# Shaping a helical minibinder against a Bacillus cereus group protein

The starting design is a 93-residue minibinder that lays three of its helices against a cytoplasmic protein from the Bacillus cereus group. The structures and binding effects described here are predicted by a model and do not come from experiments.

Target sequence: MKLTAKGSFEEVNEIMGMVGENKILKPKNVILEPSEDGDAFTLEITFQGEEAENNDNLSDNSIRYAIKCYEDGEFKGYYMQFNTKGIDVVPMRELAVIEDKAIAEERIKTLTEIHKIRPNHTHHFEIEEF

Starting binder: SPKGSVLIAVEEIINILRELHKQGDKEEKKEVAKYLAKLLIIRKNIKNGEDLKEGVRKIKKVLSEAINFYKDRDKDVPDYLSLFIEFLSKFDQ

Modelled complex:
Amino acid sequence: MKLTAKGSFEEVNEIMGMVGENKILKPKNVILEPSEDGDAFTLEITFQGEEAENNDNLSDNSIRYAIKCYEDGEFKGYYMQFNTKGIDVVPMRELAVIEDKAIAEERIKTLTEIHKIRPNHTHHFEIEEF
Amino acid sequence: SPKGSVLIAVEEIINILRELHKQGDKEEKKEVAKYLAKLLIIRKNIKNGEDLKEGVRKIKKVLSEAINFYKDRDKDVPDYLSLFIEFLSKFDQ
Repeated sequence: MKLTAKGSFEEVNEIMGMVGENKILKPKNVILEPSEDGDAFTLEITFQGEEAENNDNLSDNSIRYAIKCYEDGEFKGYYMQFNTKGIDVVPMRELAVIEDKAIAEERIKTLTEIHKIRPNHTHHFEIEEF
Repeated sequence: SPKGSVLIAVEEIINILRELHKQGDKEEKKEVAKYLAKLLIIRKNIKNGEDLKEGVRKIKKVLSEAINFYKDRDKDVPDYLSLFIEFLSKFDQ
């Protein structure tokens, strides 16, 4: 079976995420090419047939977490994304990235380690139950 | 976990490159789109069990290519691209 799509980066990235979460179909081959002008992307996925991995996701912790971001001891907001200038935050946790505990802890570890390489400010992070 | 750390880093790198792509001129859009496409494939391969060291090496290559592209054009490059190369270097030994 073959899936083909053409769209923006956001559209093809979303499709790849959905396919990666699919436990029924396993991708055999994935081709992703930008258009010549770089404004669009062509995605083609070939699946290896209907061999499903039956995975009951029992890591069922419905509790979600936001990440509080502090710079030099001052609360800056809740983690939303990285951009070219660093960590982008929002003032309300309802607008922030909300994720399970394992992912939030791994993100805090990564954010902490990257900001220790050339420390111009002291960064620390805390999870907060949502 | 090492794989989790690498996947978080790739996500953050993609976010940086996505902003550069959005703001870029015609030539920058063409080149950065190539980096974004490569990173999506690398991320997928890591998630699917490709050797992590090989995946990390590929990510670092993309980052180096991006940095060199902007430097060759006398353009500023976000410091975070270099920082992620340094961070990732502990995962490819």

Binder helix 1 runs from the target's Glu106 and Arg107, past Phe82 and Thr84, and also touches Phe9. Helix 2 covers a largely nonpolar patch that includes the target's Phe9, Met16, Leu32 and Phe41. Helix 4 follows the target helix bearing Thr110, Ile114 and Ile117.

Each mutant is compared with the parent sequence, meaning the best design so far. Mutations always refer to the binder, and because they come in pairs, the share of either one is a matter of inference.

## Helix 2 and the loop around target Thr84

K30R/K34E leaves predicted affinity about the same. In helix 2, Arg30 hydrogen-bonds to the backbone of target Glu36 but gives up the lysine's contact with Asp37, while Glu34 settles more closely against target Pro34. These exchanges bring no clear gain, so the parent sequence stays.

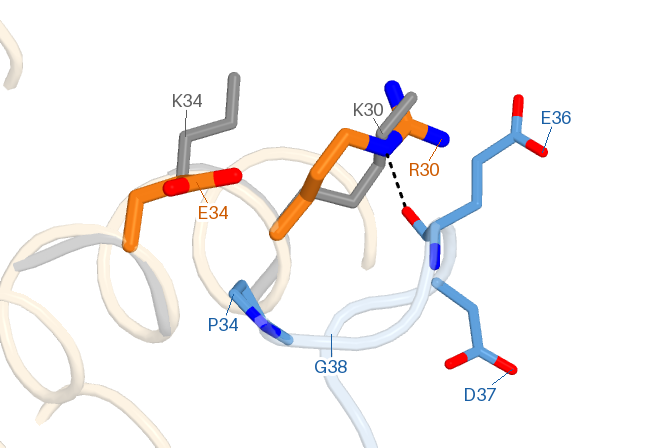
K30R/K34E beside target Pro34, Glu36, Asp37 and Gly38, with old side chains in gray, new ones in orange and target residues in blue. Throughout, dashed lines are the polar contacts of just the one model drawn; the text follows the consensus of the predictions, so the two can differ.

With A33G/P78Y, computed binding goes down sharply. The binder's Ala33 fits against target Pro34, Gly38 and Phe41, whereas glycine hardly reaches the surface and tends to destabilize helices. In a binder loop, Tyr78 fails to keep proline's contact with target Thr84, so the pair weakens two separate patches.

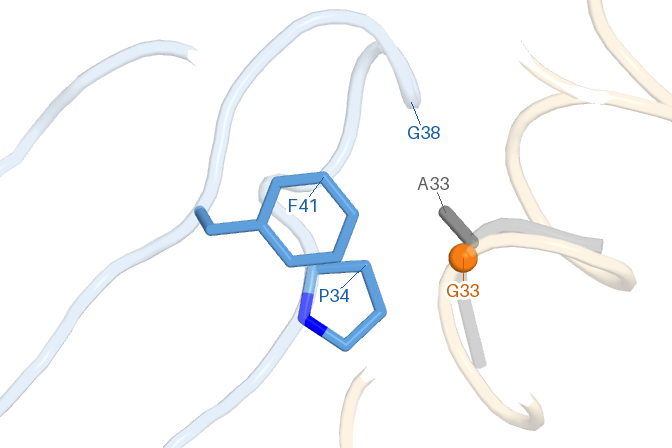
A33G with target Pro34, Gly38 and Phe41.

Predicted affinity is lower for E19L/P78Y. Glu19, in binder helix 1, hydrogen-bonds to both the side chain and backbone of target Thr84. Leucine can make neither bond and rests on target Asn83 instead, while Tyr78 again finds no lasting partner. A new salt bridge from binder Asp76 to target Lys85 evidently does not compensate.

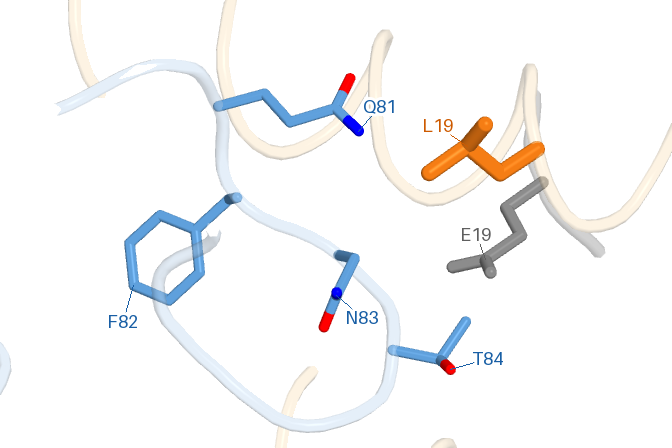
E19L with target Gln81, Phe82, Asn83 and Thr84.

## The surfaces around target Phe9 and Phe82

N15H/L36F brings computed binding down. His15 adds target Gln81 to the asparagine's contact with Phe82, and Phe36 reaches beyond target Phe9 to Val12, Asn13 and Phe41. However, the binder's Ala37, Leu40 and Ile41 each lose a nonpolar partner. The larger ring may gain its contacts by displacing its neighbors.

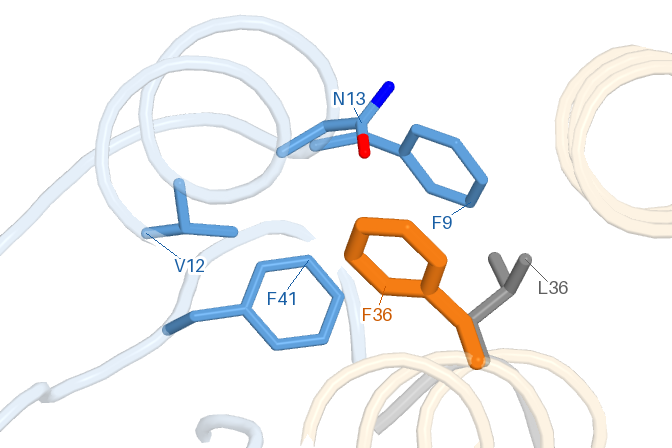
L36F with target Phe9, Val12, Asn13 and Phe41.

For E19K/A37V, predicted affinity is lower. Lys19 lies against target Asn83 and forfeits the hydrogen bonds to Thr84. Val37 keeps alanine's contacts with target Leu32 and Phe41 and adds Glu33 and Pro34, but binder Ile41 comes away from target Val30 and Leu32. The branched side chain may prop helix 2 off the strand.

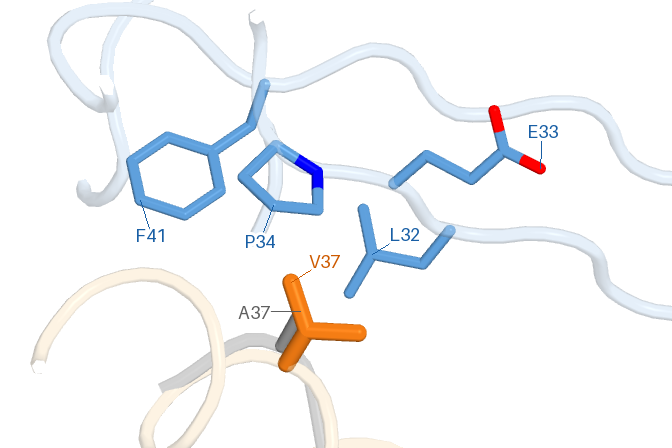
A37V with target Leu32, Glu33, Pro34 and Phe41.

Computed binding goes down with A9E/L40V. Glu9 makes a contact that alanine lacks, but it brings a charge against the target's nonpolar Ile114. Val40 retains target Phe9, Met16 and Leu32 while losing leucine's reach to Asn13. Either the misplaced charge or the shorter side chain could be responsible.

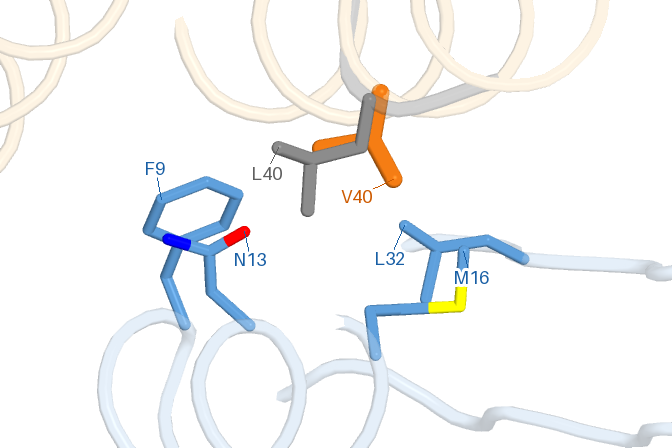
L40V with target Phe9, Asn13, Met16 and Leu32.

E12K/I14R has a far lower predicted affinity, and the model cannot place this mutant reliably. In the parent sequence, Glu12 bonds to target Tyr79 and Arg107 and lies against Phe82, while Ile14 touches target Phe9. Lysine near an arginine, and arginine in a nonpolar contact, are both plausible liabilities, although the uncertain structure cannot confirm either.

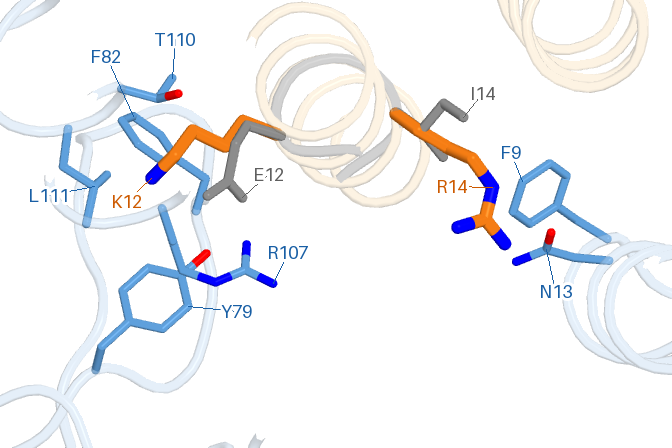
E12K/I14R laid onto the parent's pose, with target Phe9, Tyr79, Phe82 and Arg107.

## Along the three contact helices

I41Y/L83Y sends computed binding down. Binder Ile41 sits on target Val30 and Leu32, but tyrosine only grazes Val30. In helix 4, Tyr83 keeps leucine's partners, target Ile114, Ile117 and Arg118. The visible loss is therefore at position 41, where a compact aliphatic group seems to fit better than a ring.

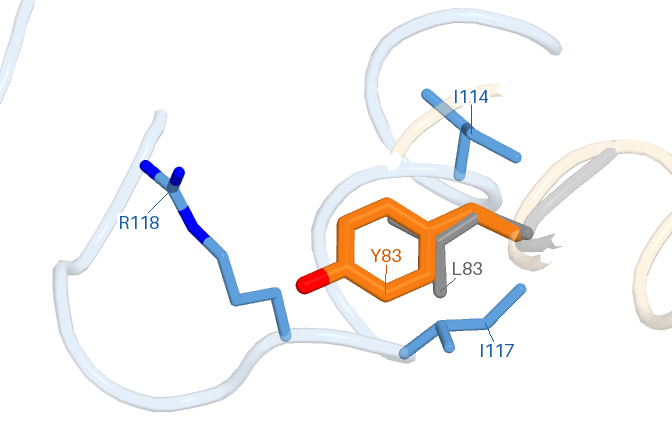
L83Y with target Ile114, Ile117 and Arg118.

Predicted affinity is higher for R18H/K47Q. Binder Arg18 touches target Phe9 and forms a salt bridge with Glu10. His18 lies against both and hydrogen-bonds to Glu10, so its compact, polar ring may suit this mixed surface. Position 47 has no steady target contact as either residue, though an indirect effect is possible. Both mutations are carried forward into the parent sequence.

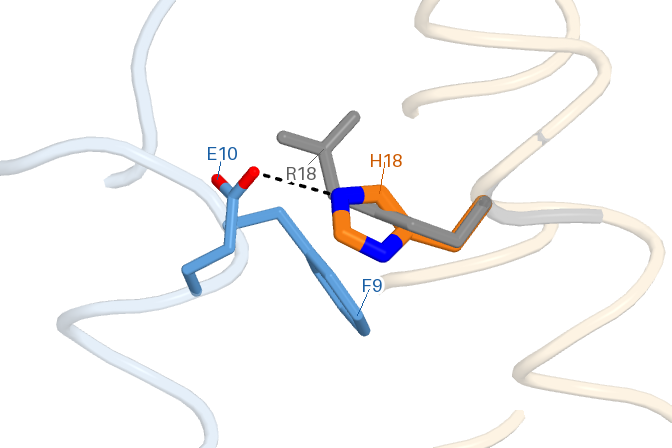
R18H with target Phe9 and Glu10.

E11D/L83A makes little difference to computed binding and is not kept. The shorter Asp11 loses the salt bridge to target Arg107, and Ala83 only brushes target Ile114, Ile117 and Arg118. Binder Lys44 gains a contact with target Pro27, but the contacts do not readily explain why both losses are tolerated.

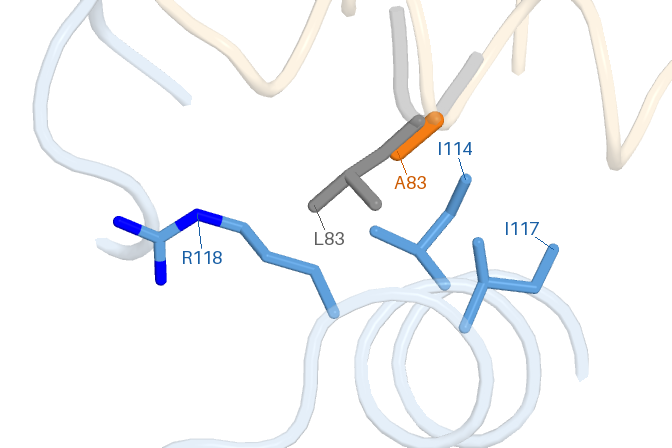
L83A with target Ile114, Ile117 and Arg118.

With A37N/K90Y, predicted affinity is lower. Asn37 hydrogen-bonds to the target backbone at Leu32 and Glu33, yet loses Phe41, and binder Ala33 and Leu36 also shed contacts. Tyr90 abandons lysine's salt bridge to target Glu113. The new hydrogen bonds apparently cannot repay the lost packing and charge pairing.

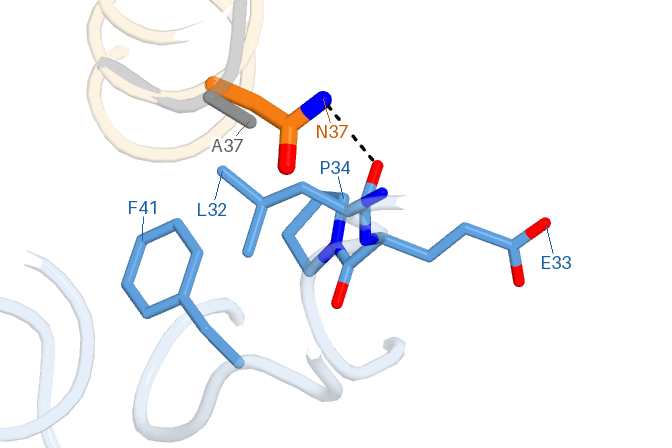
A37N with target Leu32, Glu33, Pro34 and Phe41.

Computed binding goes down steeply for N15F/A33L. Phe15 presses on target Gln81 and Phe82, which asparagine only skims in this parent, and Leu33 adds target Ala40 to alanine's partners. Meanwhile, binder Leu36 loses target Phe41 and binder Leu40 loses target Asn13. Taken with the glycine mutant, this suggests a space at position 33 that is sized for a methyl group.

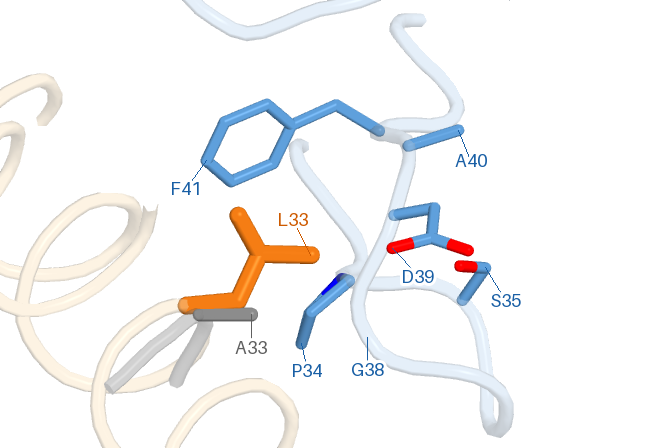
A33L with target Pro34, Gly38, Ala40 and Phe41.

K29V/R43H lowers predicted affinity. Val29 touches target Gly38 but removes a positive charge from the vicinity of the acidic Asp37 and Asp39, which lysine only just reaches. At the other end of helix 2, His43 loses arginine's hydrogen bond to target Asn13.

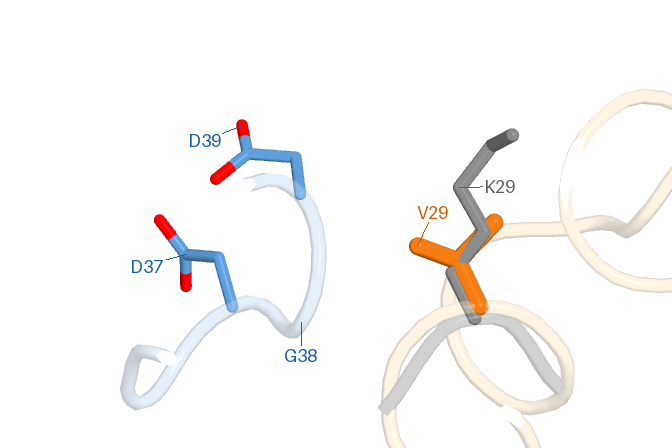
K29V with target Asp37, Gly38 and Asp39.

For R43Q/F87H, computed binding is essentially unchanged, and the parent sequence stays. Gln43 also loses the bond to target Asn13, which suggests that this bond is dispensable and shifts suspicion in the previous mutant toward Val29. His87 gives up target Thr110 but keeps a ring against Glu113 and Ile114.

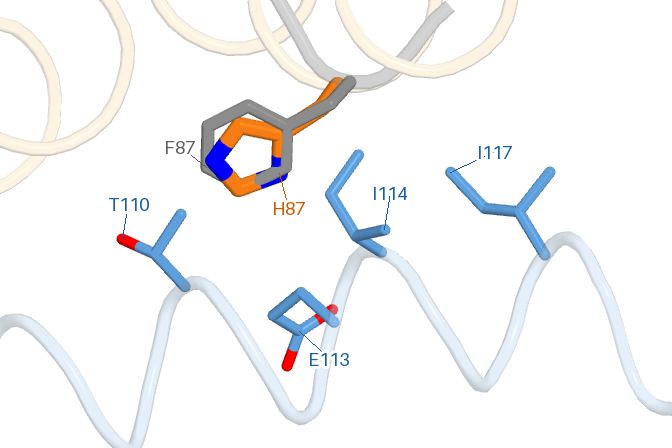
F87H with target Thr110, Glu113, Ile114 and Ile117.

## The target helix from Glu106 to Arg118

I8K/P78A makes predicted affinity much lower. Binder Ile8 nestles among target Glu106, Arg107 and Thr110, whereas lysine holds none of them, and Ala78 loses target Thr84. The binder shifts, and its Ser1 and Ser5 lose their hydrogen bonds to target Glu106. Isoleucine probably helps seat this end of helix 1.

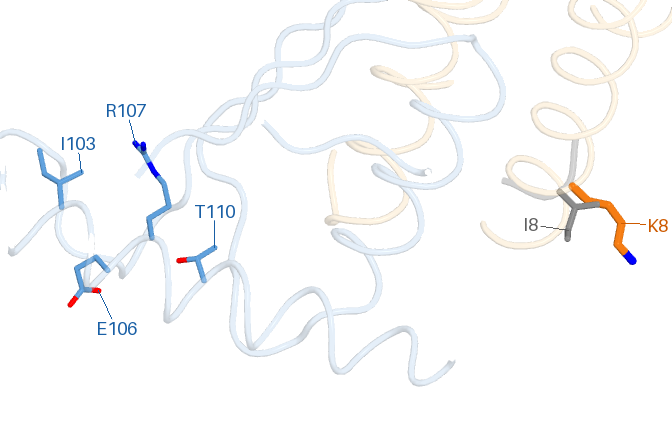
I8K with target Ile103, Glu106, Arg107 and Thr110.

Computed binding goes up with E12S/L83I. Ser12 stays against target Phe82 but relinquishes glutamate's bonds to Tyr79 and Arg107. Binder Asn15 now hydrogen-bonds to target Gln81 and the Phe82 backbone, perhaps because the smaller neighbor allows a closer approach. Ile83 retains target Ile114, Ile117 and Arg118. Both mutations enter the parent sequence.

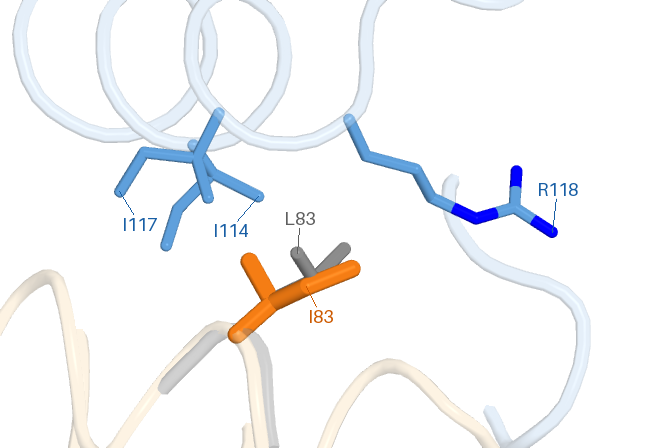
L83I with target Ile114, Ile117 and Arg118.

Predicted affinity is lower with H21N/F87A. Asn21 preserves histidine's hydrogen bond to the backbone of target Gly38. Ala87, however, scarcely reaches the target helix that phenylalanine covers from Thr110 to Ile114, and binder Tyr80 loses its hold on target His115. Since histidine is tolerated at position 87, the missing ring is a likely cause.

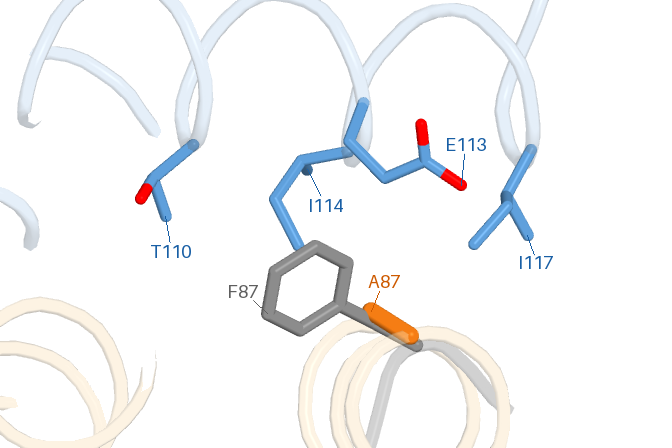
F87A with target Thr110, Glu113, Ile114 and Ile117.

## The target loop at Gly38 and the strand at Leu32

H21T/K29G takes computed binding down. Thr21 hydrogen-bonds to target Asn13 in place of Gly38, and Gly29 leaves the acidic loop to graze target Phe9. The binder moves, pulling its Ala33 off target Gly38 and Phe41. His21 and Lys29 may together help keep it aligned with this loop.

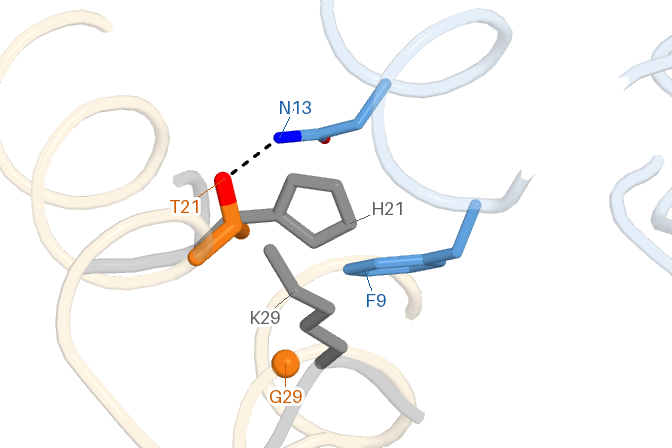
H21T/K29G near target Phe9 and Asn13, with the parent binder laid onto the new pose.

For S5L/A37K, predicted affinity is far lower. Leu5 touches target Glu106 and Lys109 but loses serine's hydrogen bonds to Glu106. Lys37 forms a salt bridge with target Glu33 while losing Phe41. Binder Ile41 also leaves target Val30, and binder Asn15 loses both hydrogen bonds. As with valine and asparagine, extra bulk at position 37 seems to unsettle the surrounding fit.

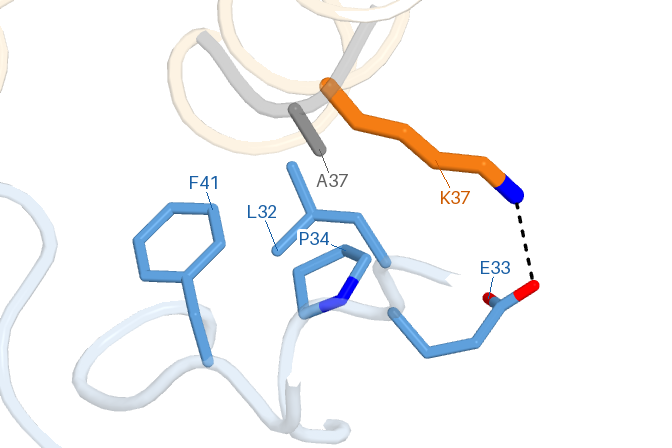
A37K with target Leu32, Glu33, Pro34 and Phe41.

## What the target favors

The best design carries E12S/R18H/K47Q/L83I. Its predicted affinity is far higher than that of the starting design, and its interface is modeled with confidence.

Final binder: SPKGSVLIAVESIINILHELHKQGDKEEKKEVAKYLAKLLIIRKNIQNGEDLKEGVRKIKKVLSEAINFYKDRDKDVPDYLSIFIEFLSKFDQ

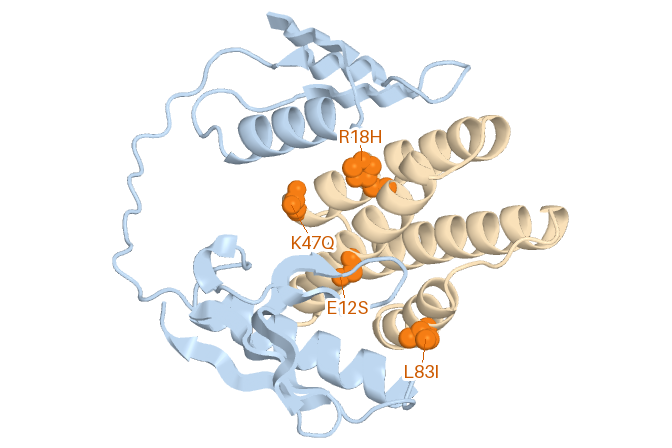
The final complex, with the target in pale blue, the binder in pale orange and the side chains that differ from the start as orange spheres.

On binder helix 2, the predictions favor alanine at positions 33 and 37, close against target Phe41, with aliphatic Leu36, Leu40 and Ile41 covering the patch formed by target Phe9, Met16, Val30 and Leu32. Lysine seems preferable at position 29, near the target's acidic loop.

On helix 1, they favor Ile8 against target Thr110 and well-placed hydrogen-bonding groups: Ser5 for target Glu106, Asn15 for Gln81 and Phe82, His18 for Glu10, Glu19 for Thr84 and His21 for Gly38. A small, neutral residue at binder position 12 appears to suit target Phe82.

In the loop before helix 4, every mutant that replaces binder Pro78 loses its contact with target Thr84 and has lower computed binding. Helix 4 itself appears to benefit from a ring at position 87, with binder Tyr80 and Phe84 lying on target Phe82 and Ile114. Position 83 is more forgiving, with isoleucine in the best design.

The predictions argue against enlarging the two helix 2 alanines, putting glycine at position 33, and introducing positive charge at binder positions 8, 12 or 14. These preferences all rest on paired mutations, but they share a pattern: an added contact seldom helps when the neighboring residues lose theirs.